# Nanobody variants against muconolactone D-isomerase

A tryptophan, just after an arginine and a proline in a helical stretch, is the most distinctive residue of this site on muconolactone D-isomerase. Nothing here is measured in the laboratory: the structures are predicted, and each mutation's effect is judged from the computed interface.

Target sequence: MREFLVEITTTVPEGTDPAEVDRRRAAEAVRAAELAAAGNLVRLWRPVGELRSIGVWRAADEAELHEKVLGTLPLRPWMTPTVTPLESHPNDPARVDGSR

Starting nanobody sequence: DVQLVESGGGLVQAGGSLRLSCAASGFTFGFDGVYWGRQAPGKGREWVSDIFVDGSIAYYASSVKGRFTISRDNAKNTLYLQMNNLKPEDTALYYCVKAMTRNGRTISVWGQGTQVTVSS

Modelled complex:
Amino acid sequence: MREFLVEITTTVPEGTDPAEVDRRRAAEAVRAAELAAAGNLVRLWRPVGELRSIGVWRAADEAELHEKVLGTLPLRPWMTPTVTPLESHPNDPARVDGSR
Amino acid sequence: DVQLVESGGGLVQAGGSLRLSCAASGFTFGFDGVYWGRQAPGKGREWVSDIFVDGSIAYYASSVKGRFTISRDNAKNTLYLQMNNLKPEDTALYYCVKAMTRNGRTISVWGQGTQVTVSS
Repeated sequence: MREFLVEITTTVPEGTDPAEVDRRRAAEAVRAAELAAAGNLVRLWRPVGELRSIGVWRAADEAELHEKVLGTLPLRPWMTPTVTPLESHPNDPARVDGSR
Repeated sequence: DVQLVESGGGLVQAGGSLRLSCAASGFTFGFDGVYWGRQAPGKGREWVSDIFVDGSIAYYASSVKGRFTISRDNAKNTLYLQMNNLKPEDTALYYCVKAMTRNGRTISVWGQGTQVTVSS
């Protein structure tokens, strides 16, 4: 599995019934928990003072990330994701290469 | 460049049907959500419907649920809206919308729209 830094802003469409927004957000939380249990969502943060998210996500490749991971989120039609593929840094304290 | 081009509008009598199309270009359509909105004369914009990128699950405003059906064809980069049992209240400019990031900001891109007029 490859890792991706994903930054997401969600913009609720003008004129959306608040009840539909609430329903969609509840469904989003359920789907996010499923993706976390499946190993696709690793960490999720919100920058202090901002209404966007930053997370570490896993998928086989960027196409799968878009189509089968992010694309299954109930809020996806309202999202603007920015995806940065990641690789291990030599100085990553979580690096599994024990030869150092 | 992102472009969204709507078509299929027209004049129809109440109870009639129309099928709208939204042709998309300038982005990977199969990765992204595009949704339908409308604006009636003298009113604010209203979200109408959206659909998962794989077409599996669709959502509708309560005012159109049961009468409208959204679909997408990712091979043709096209979003559709089948509108059945049309009412005068459905008279509006219909447009498709995509959120995108430009220079670190989220903006909305929408097409010029297609007019639907439902006469009683």

Numbering is sequential along each chain and follows no antibody scheme. In the starting model, binder D50 hydrogen-bonds to that tryptophan, target W78, and forms a salt bridge with target R24. Binder D32 pairs with target R76, while the nanobody's framework residue W47 lies against target P13, T16 and E20. Each round mutates the running best, initially the starting nanobody, and is compared with it.

## Round 1: D32K, G33Q, I51F and Y59D

In CDR1, D32 pairs with target R76, and G33 grazes target R76 and P77. In CDR2, I51 brushes target P77, and Y59 rests on target R24. With all four mutated, computed binding drops sharply, and the set is discarded.

No reliable pose emerges. Lysine facing an arginine could be repulsive, but no single mutation can be blamed.

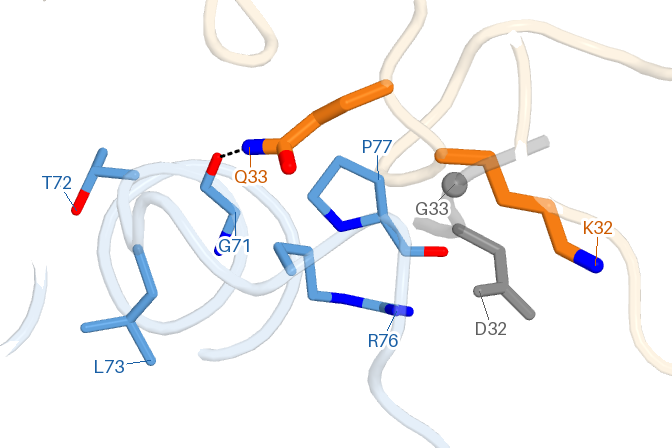
Binder G33Q and D32K near target G71, T72, L73, R76 and P77, with old side chains gray, new ones orange and target residues blue. These views use one predicted model apiece and draw its polar contacts as dashes; the description keeps to bonds found in a majority of the models.

## Round 2: F31I

F31 in CDR1 lies against target A63, H66 and E67, and its backbone hydrogen-bonds to target R76. Isoleucine leaves computed binding about level and is not kept.

I31 retains the backbone bond but packs only against target H66, and binder Y35 loses contact with target W78. The ring's wider coverage appears dispensable.

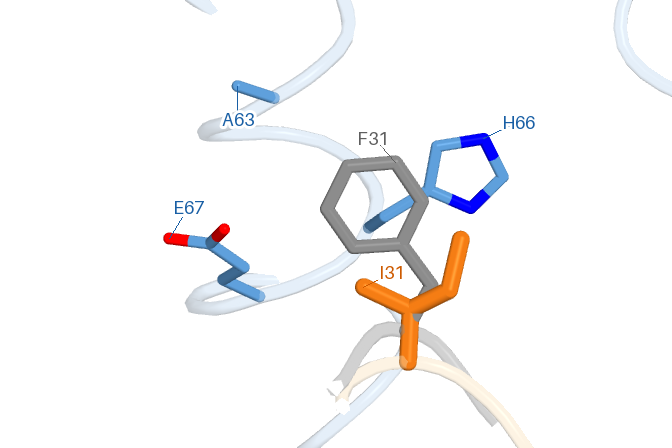
Binder F31I beside target A63, H66 and E67.

## Round 3: F31L

The same phenylalanine, against target A63, H66 and E67, becomes leucine. Computed binding goes down, so F31 stays.

The variant cannot be placed with confidence. Side-chain shape may matter, but the contacts do not explain why leucine fares worse than isoleucine.

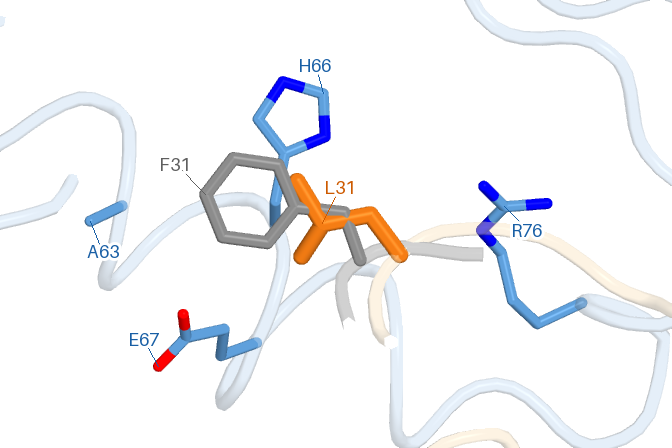
Binder F31L with target A63, H66, E67 and R76.

## Round 4: A99P

A99 in CDR3 only skims target W78, M79 and T80. Proline sends computed binding up by a large margin and joins the running best.

P99 packs against target W78, and binder W47 gains a backbone-to-backbone hydrogen bond with target G15. The proline ring probably offers the indole more nonpolar surface and may also steady the loop.

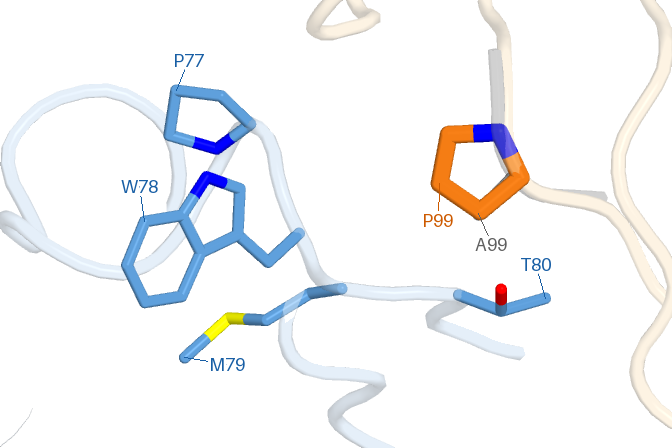
Binder A99P near target P77, W78, M79 and T80.

## Round 5: Y59T

Threonine replaces the CDR2 tyrosine resting on target R24. Computed binding falls steeply, and Y59 is retained.

No dependable pose results. A short side chain plausibly cannot cover the arginine as an aromatic face does.

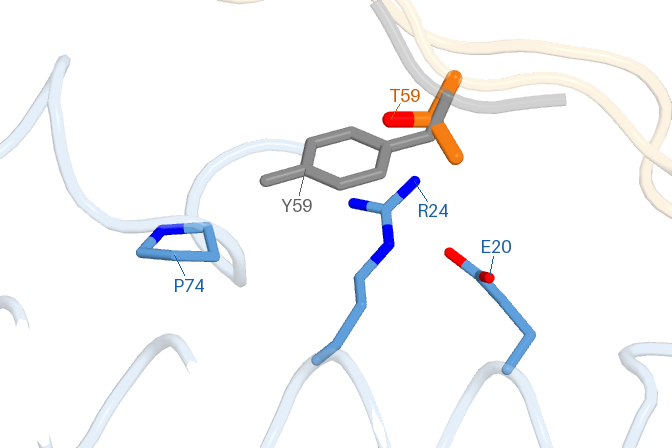
Binder Y59T with target E20, R24 and P74.

## Round 6: F52L

F52 in CDR2 contacts target T72, L73 and P74. With leucine, computed binding rises strongly, and the mutation is carried forward.

L52 sits against target T72 and P77, while binder Y59 now reaches target P74. The smaller hydrophobic side chain may fit more closely and leave room for the tyrosine.

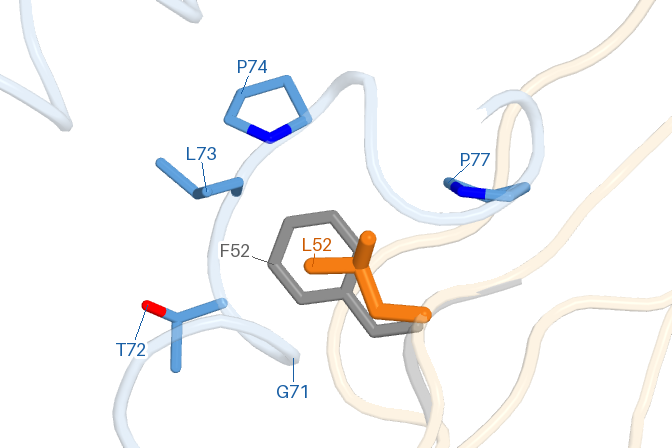
Binder F52L among target G71, T72, L73, P74 and P77.

## Round 7: F31Y

This mutation adds a hydroxyl to the CDR1 ring lying on target A63, H66 and E67. Computed binding holds steady, and the running best keeps F31.

Y31 makes the same contacts, suggesting that the hydroxyl is accommodated but adds little.

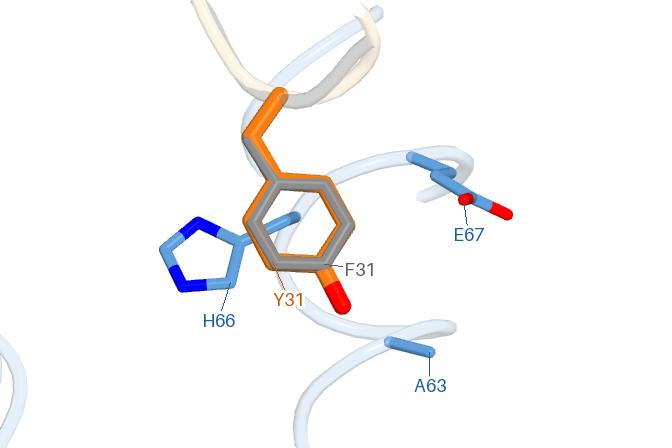
Binder F31Y beside target A63, H66 and E67.

## Round 8: T101L

T101 in CDR3 makes marginal contact with target T80. Leucine produces no clear change in computed binding and is set aside.

Both L101 and binder P99 now pack against target T80, but this extra contact seems to count for little.

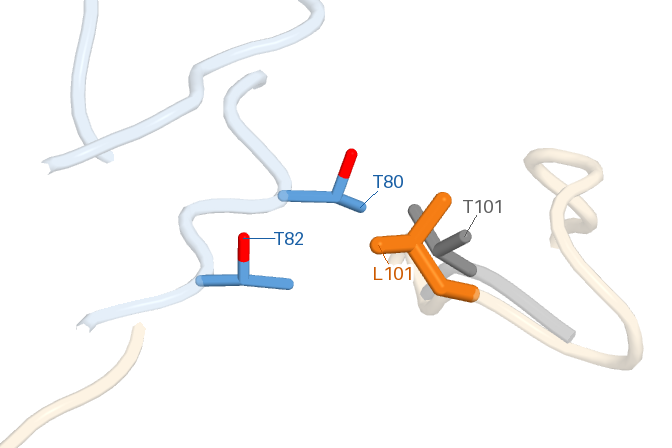
Binder T101L near target T80 and T82.

## Round 9: T106I

T106 in CDR3 leans on target T9, in a strand. Computed binding is much the same with isoleucine, so threonine stays.

I106 touches target T9 and T80. Again, more nonpolar contact with the strands appears insufficient by itself.

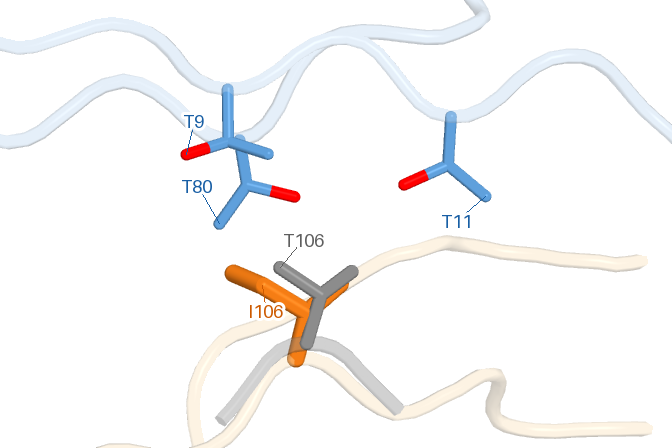
Binder T106I with target T9, T11 and T80.

## Round 10: L52N

The CDR2 leucine against target T72 and P77 becomes asparagine. Computed binding declines, and leucine remains.

N52 loses that packing and merely brushes target G71. Since the two side chains are similar in size, the patch probably prefers a nonpolar partner.

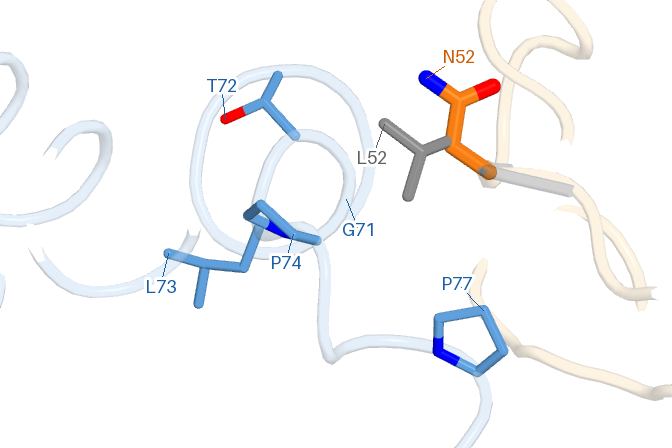
Binder L52N among target G71, T72, L73, P74 and P77.

## Round 11: F31Y, P99N, T101L and T106P

F31 in CDR1 covers target A63, H66 and E67. In CDR3, P99 rests on target W78, T101 grazes target T80, and T106 contacts target T9. Together the mutations raise computed binding, and all four enter the running best.

N99 hydrogen-bonds to the backbone of target T11 and W78 and packs against T11. The backbones of binder N99 and M100 bond to target T80. L101 lies on target T9 and T80, while Y31 and P106 keep their predecessors' contacts. The new hydrogen bonds are a plausible cause, as F31Y and T101L are each neutral alone. However, neither P99N nor T106P is tested separately, so the gain belongs to the set.

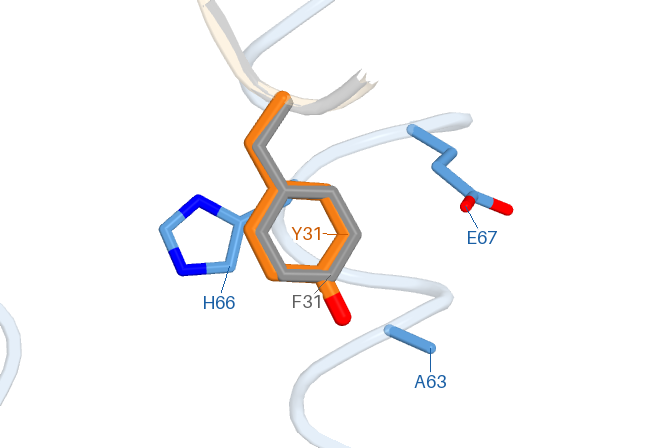
Binder F31Y with target A63, H66 and E67.

## Round 12: Y59W

Y59 in CDR2 spans target R24 and P74. Computed binding hardly moves with tryptophan, which is not adopted.

W59 has the same partners. Taken with the threonine result, this suggests a need for a broad side chain, which either ring supplies.

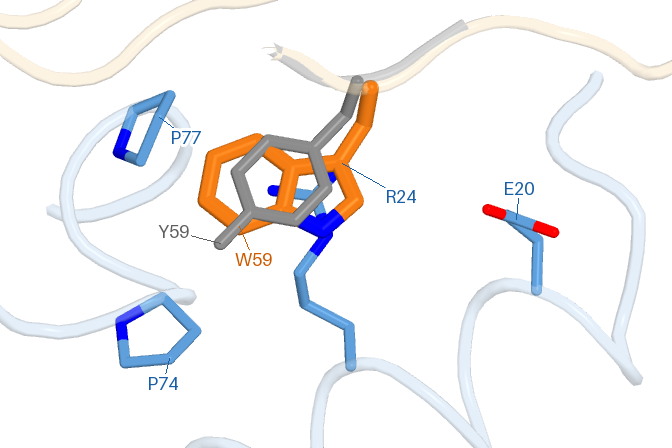
Binder Y59W near target E20, R24, P74 and P77.

## Round 13: G33R

Arginine replaces the CDR1 glycine that lightly contacts target R76 and P77. A large fall in computed binding follows, and glycine is kept.

The prediction gives no trustworthy pose. Crowding, perhaps with repulsion from target R76, is a likely cause. Round 1 also adds bulk here, though among other mutations.

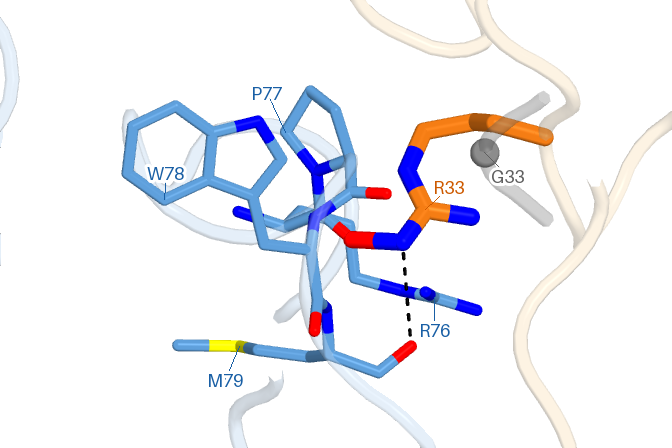
Binder G33R beside target R76, P77, W78 and M79.

## Round 14: D32G, Y35W, D50E and P106A

In CDR1, D32 pairs with target R76 and Y35 touches target P13. D50 in CDR2 engages target R24, P77 and W78, and P106 in CDR3 meets target T9. Computed binding goes far down, and none of the mutations is retained.

The pose is too uncertain to read. Removing one carboxylate and shifting another could disrupt their salt bridges, but the individual effects cannot be separated.

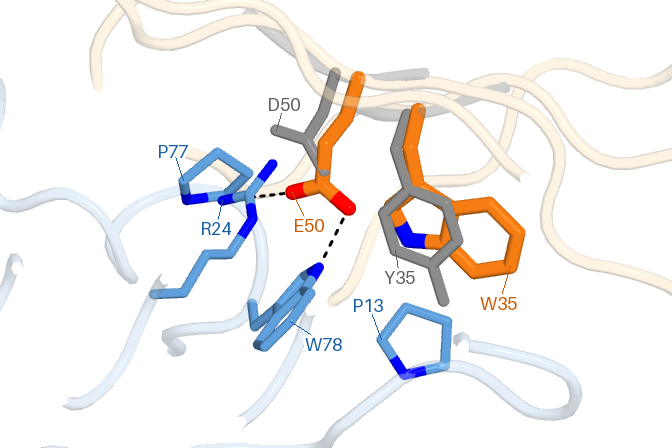
Binder D50E and Y35W with target P13, R24, P77 and W78.

## Round 15: Y31W

Y31 in CDR1 lies along target A63, H66 and E67. Tryptophan leaves computed binding essentially unchanged, so tyrosine stays.

W31 preserves these contacts and the backbone bond to target R76, and adds a hydrogen bond to target E67. That bond may do little more than replace one to water.

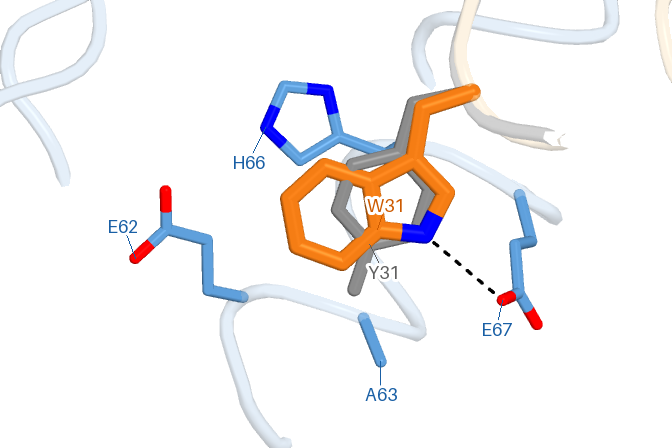
Binder Y31W near target E62, A63, H66 and E67.

## Round 16: D50L

D50 in CDR2 forms a salt bridge with target R24, hydrogen-bonds to target W78 and touches target P77. Leucine brings computed binding down sharply and is rejected.

No reliable placement is found. Leucine can make neither polar interaction, which probably accounts for the loss.

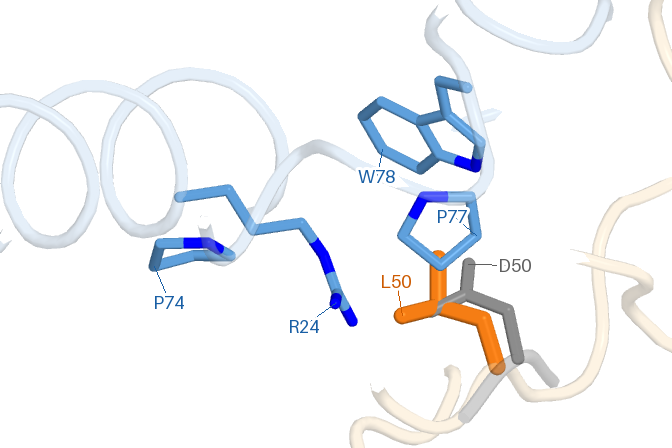
Binder D50L with target R24, P74, P77 and W78.

## The design with F31Y, F52L, A99N, T101L and T106P

The overall best comes from round 11. Its computed binding is far above that of the start, and its interface is predicted with confidence.

Final sequence: DVQLVESGGGLVQAGGSLRLSCAASGFTFGYDGVYWGRQAPGKGREWVSDILVDGSIAYYASSVKGRFTISRDNAKNTLYLQMNNLKPEDTALYYCVKNMLRNGRPISVWGQGTQVTVSS

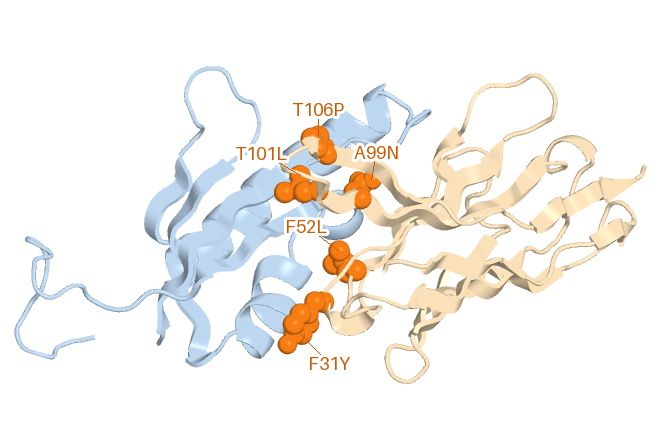
The whole final complex, with the target pale blue, the binder pale orange and side chains that differ from the start as orange spheres.

## What this target wants from a binder

The predictions favor aspartate at binder position 50, linking target R24 and W78, and an aromatic ring at 59 against the same arginine. At 52 they prefer leucine, against target T72 and P77, to phenylalanine or asparagine. The best model also keeps glycine at 33, binder D32 paired with target R76, and framework R45 and W47 along the target loop around E14. D32 is never mutated alone, however, and those framework residues are untested.

In CDR3, the predictions favor N99, L101 and P106 as a group, combining hydrogen bonds to the target backbone with packing on its strands. Proline at 99 is also much preferred to alanine. Binder position 31 accepts phenylalanine, tyrosine, tryptophan or isoleucine about equally.

The substitutions predicted to weaken binding on their own are leucine at 31 or 50, arginine at 33, asparagine at 52 and threonine at 59. Simply adding contacts at 31, 101 or 106 brings no clear computed gain.